The target is precorrin-2 dehydrogenase from Bacillota.

Target sequence: MSYFPFFVEIGQKRCLVVGGGTVAFRKIEKLLPFGVEITVVSPSFCAEIEQTEGICRIRKEFQAEDVEDMCFVIGATDCEAVNARIAAVCHAKHIPVNIVDDAEKCSFFFPALVKRGAFVAGFSTGGASPLAARFIREQMEDAIPTGFADVIDVMAEVRGRVKAAFADSGKREQVLRHIFRLALEKNGNVSQAEIEEIIRKEGEQ

Starting nanobody, numbered sequentially along the chain: QVQLVESGGGLVQAGGSLRLSCAASGFTVGESSMYWYRQAPGKEREWVAAIRKRKGKKEYADSVKGRFTISRDNAKNTVYLQMNSLKPEDTAVYYCYVSRGDAYWGQGTQVTVSA

Predicted complex (target, then binder):
Amino acid sequence: MSYFPFFVEIGQKRCLVVGGGTVAFRKIEKLLPFGVEITVVSPSFCAEIEQTEGICRIRKEFQAEDVEDMCFVIGATDCEAVNARIAAVCHAKHIPVNIVDDAEKCSFFFPALVKRGAFVAGFSTGGASPLAARFIREQMEDAIPTGFADVIDVMAEVRGRVKAAFADSGKREQVLRHIFRLALEKNGNVSQAEIEEIIRKEGEQ
Amino acid sequence: QVQLVESGGGLVQAGGSLRLSCAASGFTVGESSMYWYRQAPGKEREWVAAIRKRKGKKEYADSVKGRFTISRDNAKNTVYLQMNSLKPEDTAVYYCYVSRGDAYWGQGTQVTVSA
């Protein structure tokens, strides 16, 4: 099976998680930073799910109607028969579904993730070795500068300013690269005064 | 469509105060860093103040530090520049600015500080 890594906008969209245990909680925990509206369906919930803010908990058994209007569904119950029914319903309705620990029933893979503000990286072995994917994720997480989210924010905010200051696209790229190197050097703690000085000096050339 | 409209400029004596407003439309001010620039006659446009998105960190050019305060009101979708202890050197057209892929400038508001 071949999985291609698409990045899909899910902020303020709705998703369904079926299951109330710690496996379901781990999926919820990874989804929350993306601003997706999570509905969790299960007869009961573990303490971690009970204590999670910003989710909609519904205490019941899974029903086919629960997948309606969902951007995607995660089946994370401890019952293979229920997970198979979740998958079948989602496939029939063409709703993306992930069944935990059952790649053959999935229409998308839930990767090991690193998120630093707008920076997102996903790691997958297509289910062949979750341990290997987690190992590489941990190595890459340690390699990412601690202020990298702030670096990315700086670059996003300065793009328009540089576009306004310079007509030439080659010059714009040169200036953006200069600002990026400084932002990296300062671990994202670059001031507006420093940015304006770069723009001013480049405009004299 | 992103639009910025400045107001609150005028004539004031040295030592006086003015409060500039920048009403924004087409986006939420809290989601973007917001900036004030100014341009004196015969000079290039210069940065004055910034307020960062989300956390709201405020930054100022050295020439205005301690005298000017930038702020925002998310409910009114407006950014302000409180200008105290004004000097003749502060005389300029003041522009509100945001970068949202492209550069967006307001039309500017004139501030004149008489000796």
């Amino acid at each position: 099976m071949s999985y291609f890594p698409f990045f899909v906008e899910i902020g303020q969209k709705r998703c369904l998680v079926v299951g109330g245990g710690t496996v379901a909680f781990r999926k919820i925990e990874k989804l929350l930073p993306f601003g997706v509206e999570i509905t969790v369906v299960s007869p009961s919930f573990c303490a971690e799910i009970e204590q999670t803010e910003g989710i909609c908990r519904i205490r019941k058994e899974f029903q086919a109607e629960d997948v309606e209007d969902m951007c995607f569904v995660i089946g994370a119950t401890d019952c293979e028969a229920v997970n198979a029914r979740i998958a079948a319903v989602c496939h029939a309705k063409h709703i993306p579904v992930n069944i935990v620990d059952d790649a053959e029933k999935c229409s998308f893979f839930f990767p090991a993730l690193v998120k630093r503000g707008a920076f997102v990286a996903g790691f997958s072995t297509g289910g062949a070795s979750p341990l290997a994917a987690r190992f590489i994720r941990e190595q890459m997480e340690d390699a990412i500068p601690t202020g990298f989210a702030d670096v990315i924010d700086v670059m996003a905010e300065v793009r328009g300013r540089v576009k306004a200051a310079f007509a030439d696209s080659g010059k714009r790229e040169q200036v953006l690269r200069h600002i990026f190197r400084l932002a990296l050097e300062k671990n994202g703690n670059v001031s507006q005064a420093e940015i304006e000085e770069i723009i001013r000096k480049e405009g004299e050339q | 469509q992103v639009q910025l409209v400045e107001s609150g400029g005028g004539l004031v004596q040295a030592g006086g105060s003015l409060r500039l407003s920048c009403a924004a439309s087409g986006f939420t001010v809290g989601e973007s860093s917001m900036y004030w620039y100014r341009q004196a006659p015969g000079k290039e446009r210069e940065w004055v103040a910034a307020i960062r998105k989300r956390k709201g960190k405020k930054e100022y050019a050295d020439s205005v530090k301690g005298r000017f305060t930038i702020s925002r009101d998310n409910a009114k979708n407006t950014v302000y520049l409180q200008m105290n202890s004004l000097k003749p050197e502060d005389t300029a057209v003041y522009y509100c600015y945001v970068s949202r892929g492209d550069a967006y400038w307001g039309q500017g508001t004139q501030v004149t500080v008489s000796a």

All structures and outcomes here come from a predictive model rather than measurement, and real binding may differ.

Problem: The starting nanobody is the first reference. Its Tyr35 rests on target Gln192, Arg52 bonds to target Glu157 and Gln192, and Ser99 hydrogen-bonds to the target backbone at Glu157 and Gly160. What do p.Tyr35Trp, p.Arg52Trp and p.Ser99Arg do together?

Solution: The mutant ranks far lower and is dropped. No reliable pose emerges, so its contacts are unknown. Losing Arg52's charge or crowding the target helix with Arg99 could be responsible.

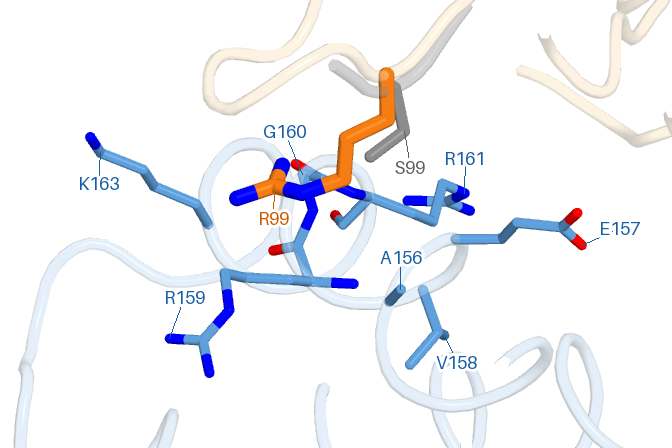
The p.Ser99Arg mutation is overlaid near target Glu157 to Arg161, with the old side chain gray, the new one orange and target residues blue. Throughout, dashed lines are the polar contacts of just the one model drawn; some don't hold up in repeat predictions, and the text doesn't count them.

Problem: Binder Ser33 hydrogen-bonds to target Glu157, while Lys57 grazes target Asn189 and Gly101 skims target Arg159, Gly160 and Lys163. How does the combination of p.Ser33Thr, p.Lys57Phe and p.Gly101Asn fare?

Solution: It is predicted to bind worse, so the reference stays. Thr33 keeps the hydrogen bond, but Phe57 and Asn101 find no lasting partner. The cost may be indirect, since Arg52 loses its bond to target Gln192 and Lys53 its packing against target Asp153.

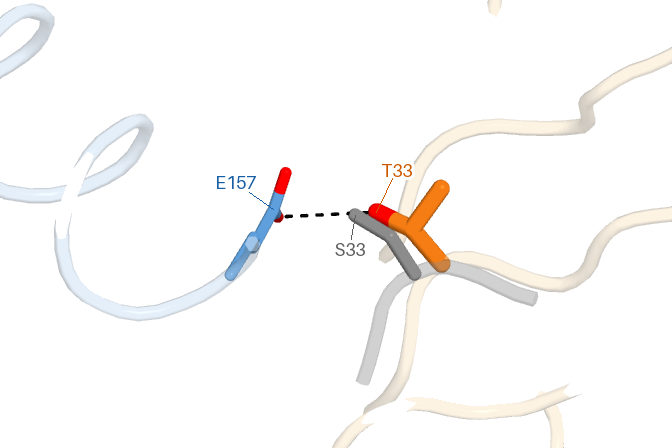
The p.Ser33Thr mutation is shown beside target Glu157.

Problem: Glu59 in CDR2 lies against target Ser191 and Gln192 and hydrogen-bonds to the latter's backbone. What follows from shortening it with p.Glu59Asp?

Solution: The mutation is predicted to weaken binding and is not kept. Asp59 holds target Gln192 but loses Ser191. Its shorter reach probably costs more than is gained by new hydrogen bonds from Arg52 and Lys57 to target Val190 and Asn189.

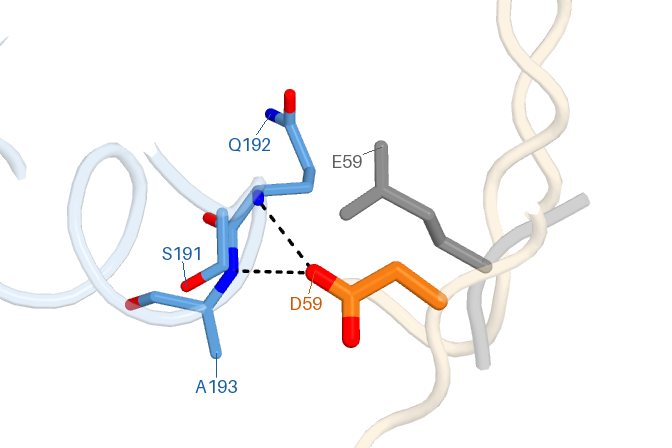
Target Ser191, Gln192 and Ala193 appear with p.Glu59Asp.

Problem: Lys55 in CDR2 only brushes target Asp150. What does p.Lys55Tyr do?

Solution: The mutant ranks about level with the reference, which stands. Tyr55 is just as marginal, suggesting that this position matters little. Elsewhere, Ala103 settles against target Gly160 and Lys53 loses its packing with target Asp153.

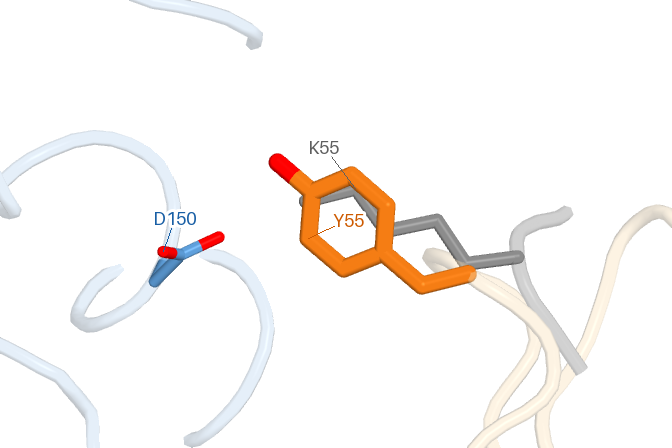
The p.Lys55Tyr mutation is drawn with target Asp150.

Problem: Binder Lys53 forms a salt bridge with target Asp153, Lys57 grazes target Asn189, and Tyr97 lies along target Arg161, bonding to its backbone. What comes of p.Lys53Asn, p.Lys57Leu and p.Tyr97Gln?

Solution: This mutant is expected to be a weaker binder and is set aside. Asn53 merely skims target Glu157, Leu57 has no stable contact, and Gln97 touches target Arg161 without the hydrogen bond. Ser99 also releases the backbone of target Gly160. These polar losses plausibly add up, though no one mutation can be blamed.

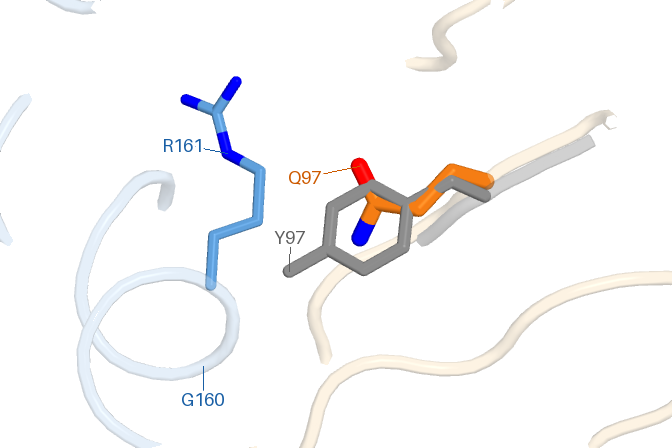
Target Gly160 and Arg161 are shown with p.Tyr97Gln.

Problem: Gly101 in CDR3 sits at the fringe of target Arg159, Gly160 and Lys163. How does p.Gly101Val compare?

Solution: Predicted binding is essentially unchanged, and glycine stays. Val101 only brushes target Arg159, so the added hydrophobic group probably has little to bury itself against.

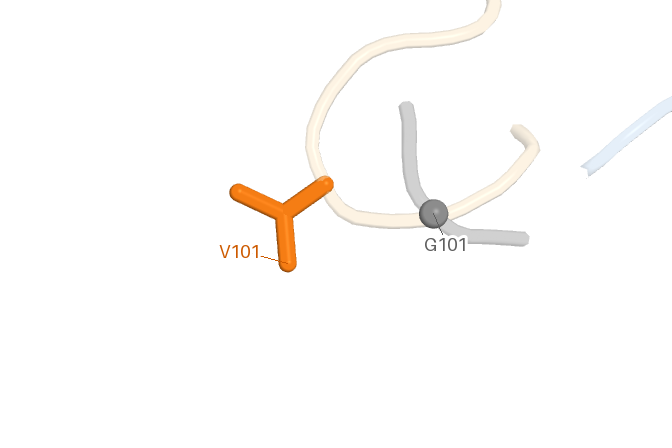
The p.Gly101Val mutation is shown with no target residue close enough to draw.

Problem: Binder Ser33 and Tyr97 hydrogen-bond to target Glu157 and Arg161 respectively, while Gly101 hardly meets the target. What happens with p.Ser33Lys, p.Tyr97Glu and p.Gly101Phe?

Solution: The mutant is far inferior by the score and is discarded. It cannot be placed with confidence, although the new charges look complementary to the target's. Lysine may be too long for position 33, and glutamate lacks Tyr97's broad ring.

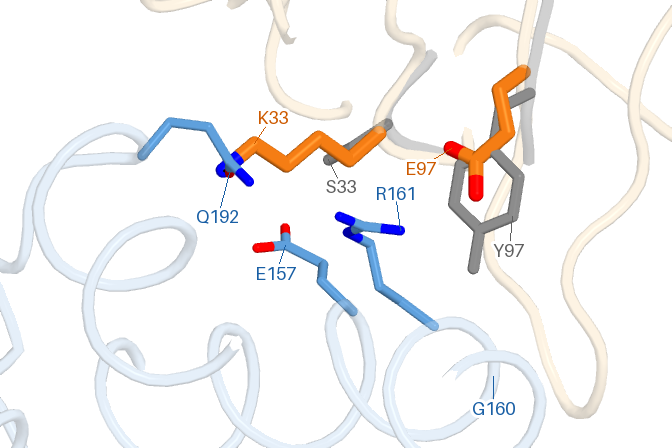
The mutations p.Ser33Lys and p.Tyr97Glu appear with target Glu157, Gly160, Arg161 and Gln192.

Problem: Tyr35 in CDR1 leans on target Gln192. What is the effect of p.Tyr35Lys?

Solution: It is predicted to weaken binding greatly, and the reference holds. There is no dependable pose to inspect, but a thin, charged chain probably cannot fill the space that the aromatic ring occupies.

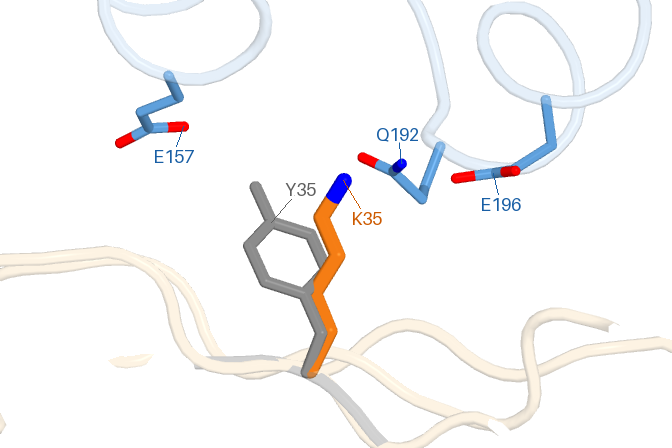
The p.Tyr35Lys mutation is overlaid near target Glu157, Gln192 and Glu196.

Problem: Binder Lys55 brushes target Asp150, Ser99 bonds to the target backbone at Glu157 and Gly160, and Asp102 pairs with target Lys163. Where do p.Lys55Gln, p.Ser99Pro and p.Asp102Ser place the design?

Solution: It ranks lower, and none of them is retained. Gln55 has no steady partner, Pro99 touches target Glu157 without hydrogen bonds, and Ser102 gives up the salt bridge. These losses seem to outweigh a new bond from Gly101's backbone to target Arg159 and Ala103's contact with target Gly160.

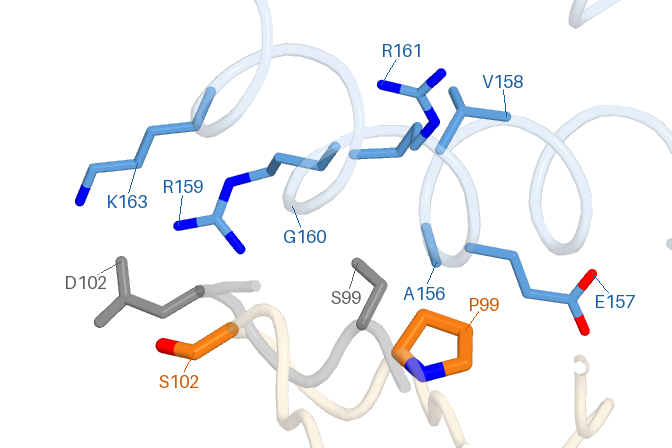
The mutations p.Ser99Pro and p.Asp102Ser are drawn with target Ala156 to Arg161 and Lys163.

Problem: Ser99 in CDR3 rests on target Glu157 and bonds to the backbone there and at Gly160. What does p.Ser99Asp bring?

Solution: The mutation is predicted to strengthen binding, and this mutant becomes the reference. Asp99 nestles against target Glu157, Val158 and Gly160 and hydrogen-bonds to the target backbone at Arg159, Gly160 and Arg161. A carboxylate accepts hydrogen bonds well, so it likely suits backbone amides available in this helical stretch. Target Glu157 loses its salt bridge with binder Arg52 but gains contacts with binder Lys53 and the Ser33 backbone.

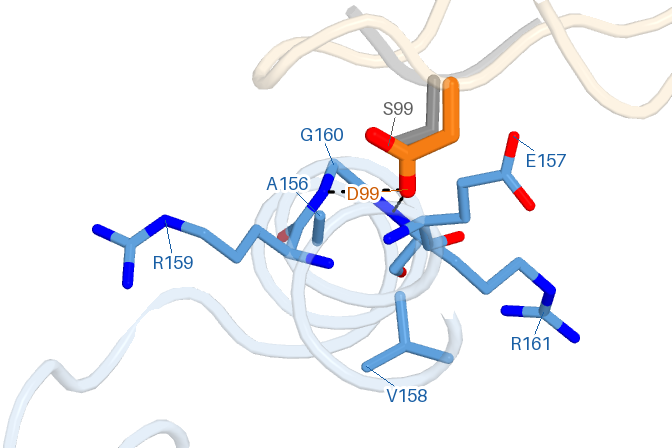
Target Ala156 to Arg161 are shown with p.Ser99Asp.

Problem: Ser33 in CDR1 now hydrogen-bonds to target Glu157 through both side chain and backbone. How does p.Ser33Ala fare?

Solution: The mutant is expected to bind about equally well, so serine remains. Ala33 simply rests against target Glu157, which regains its salt bridge with binder Arg52 and loses contact with binder Lys53. The exchanges may cancel out.

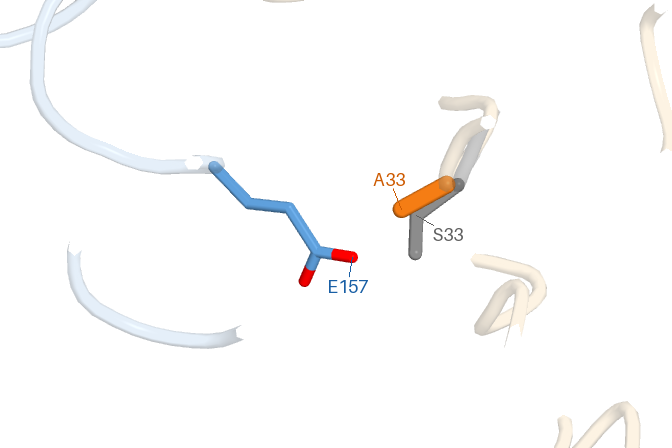
The p.Ser33Ala mutation appears beside target Glu157.

Problem: Binder Ser33 bonds to target Glu157, Tyr35 leans on target Gln192, and Lys53 touches target Glu157 while pairing with target Asp153. What results from p.Ser33Ala, p.Tyr35Trp and p.Lys53Gly?

Solution: The mutant ranks higher, and all three mutations join Asp99 in the reference. Trp35 spans target Glu157 and Gln192, hydrogen-bonding to the latter. Ala33 touches target Glu157, and Gly53 bonds to it through its own backbone. Arg52 gains packing and a salt bridge with target Glu157, plus a bond to the backbone of target Val190.

Because p.Ser33Ala alone is neutral, the gain probably involves the larger ring, the room left by glycine, or the combination.

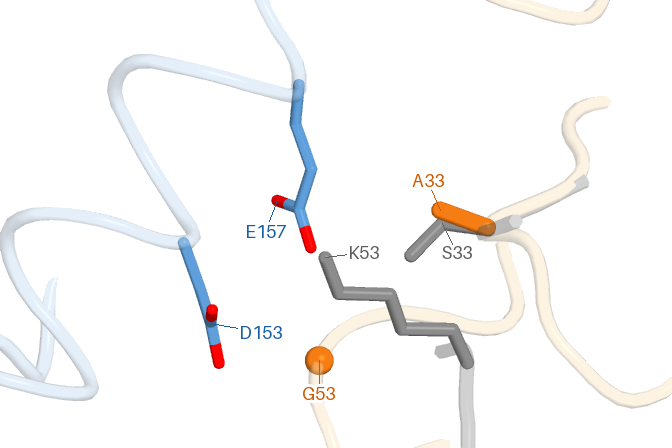
The mutations p.Lys53Gly and p.Ser33Ala are overlaid near target Asp153 and Glu157.

Problem: Binder Ala33 sits against target Glu157, while Gly101 and Ala103 skim the target between Arg159 and Ala164. What do p.Ala33Arg, p.Gly101Glu and p.Ala103Asn do?

Solution: A much weaker binder is expected, so the reference is unchanged. No trustworthy pose is available to explain it. As with Lys33, a long side chain may crowd target Glu157, but neither substitution is tested alone.

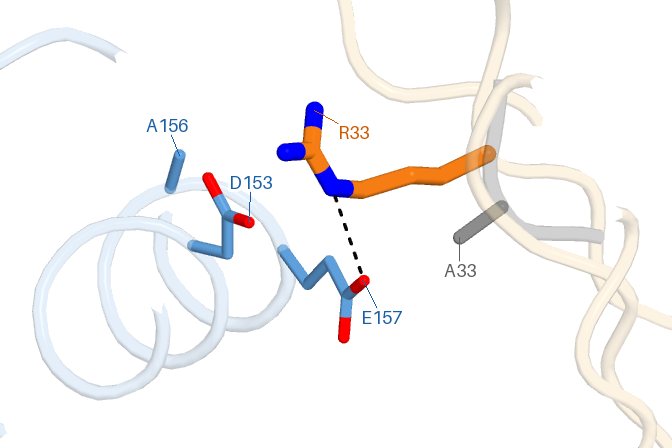
Target Asp153, Ala156 and Glu157 appear with p.Ala33Arg.

Problem: Arg52 in CDR2 links target Glu157, Gln192 and the Val190 backbone. How does p.Arg52Lys compare?

Solution: It is inferior by the score, and arginine stays. Lys52 keeps only a hydrogen bond to target Gln192. Charge alone seems insufficient, probably because arginine's flat, branched tip can reach several partners at once.

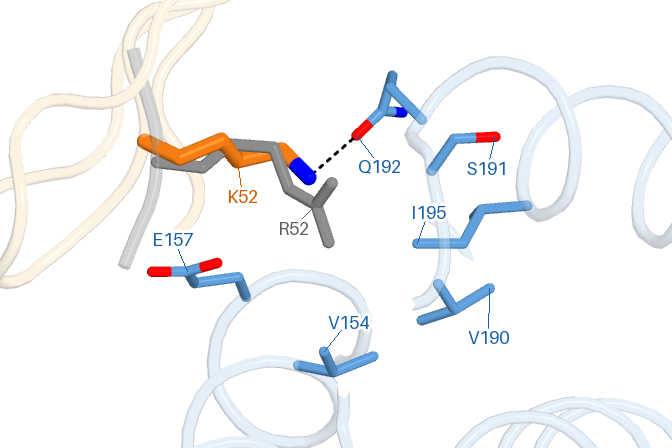
The p.Arg52Lys mutation is shown among target Glu157, Val190 and Gln192.

Problem: Binder Trp35 spans target Glu157 and Gln192, Arg54 forms a salt bridge with target Asp153, and Asp99 bonds to the target backbone from Arg159 to Arg161. What follows from p.Trp35Tyr, p.Arg54Asn and p.Asp99Ser?

Solution: The mutant is predicted to bind far worse and is rejected. Tyr35 touches only target Gln192, Asn54 has no lasting contact, and Ser99 returns to its original bonds. Arg52 also loses packing and its bond to target Val190. Undoing earlier gains while removing a salt bridge likely explains the large drop.

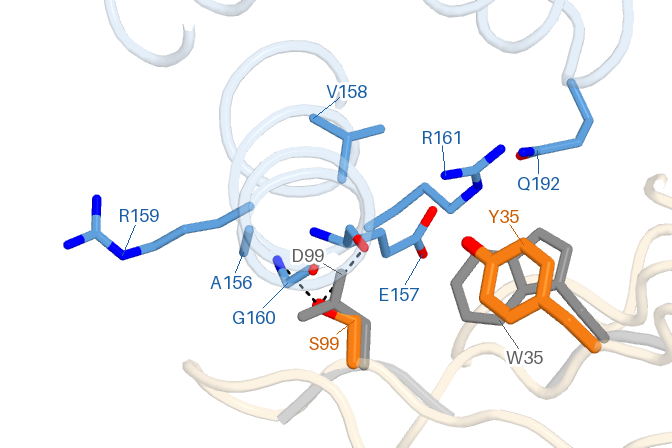
The mutations p.Asp99Ser and p.Trp35Tyr are drawn with target Ala156 to Arg161 and Gln192.

The best design carries p.Ser33Ala, p.Tyr35Trp, p.Lys53Gly and p.Ser99Asp. It ranks far higher than the start, and its predicted interface is moderately confident.

Final sequence: QVQLVESGGGLVQAGGSLRLSCAASGFTVGESAMWWYRQAPGKEREWVAAIRGRKGKKEYADSVKGRFTISRDNAKNTVYLQMNSLKPEDTAVYYCYVDRGDAYWGQGTQVTVSA

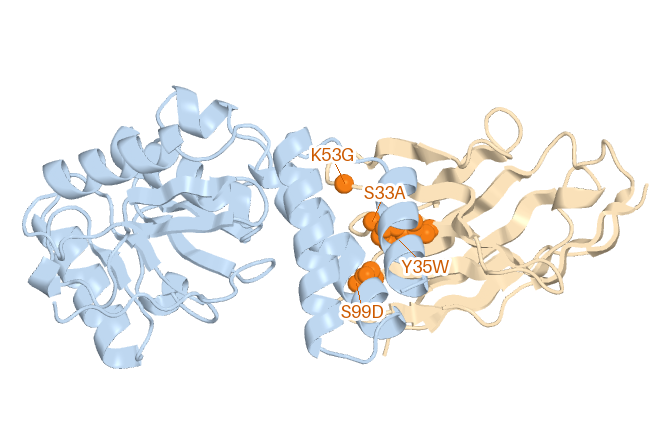
The final complex shows the target in pale blue and the binder in pale orange, with side chains that differ from the start as orange spheres.

The predictions favor a binder that joins the target's helical Asp153 to Lys163 stretch with the region around target Gln192. On the binder, that means aspartate at 99 for backbone hydrogen bonds, arginine at 52, and an aromatic ring at 35, best seen as tryptophan alongside small residues at 33 and 53.

They also favor keeping the surrounding contacts, although these are not tested singly. Arg54 and Asp102 pair with target Asp153 and Lys163, Tyr97 holds target Arg161, and framework Tyr37 and Trp47 both meet target Glu196. Single mutations at binder positions 55 and 101 offer little. The predictions disfavor lysine at 35 or 52 and a shorter acid at 59, and, less certainly, long basic side chains at 33 or 99 and proline at 99.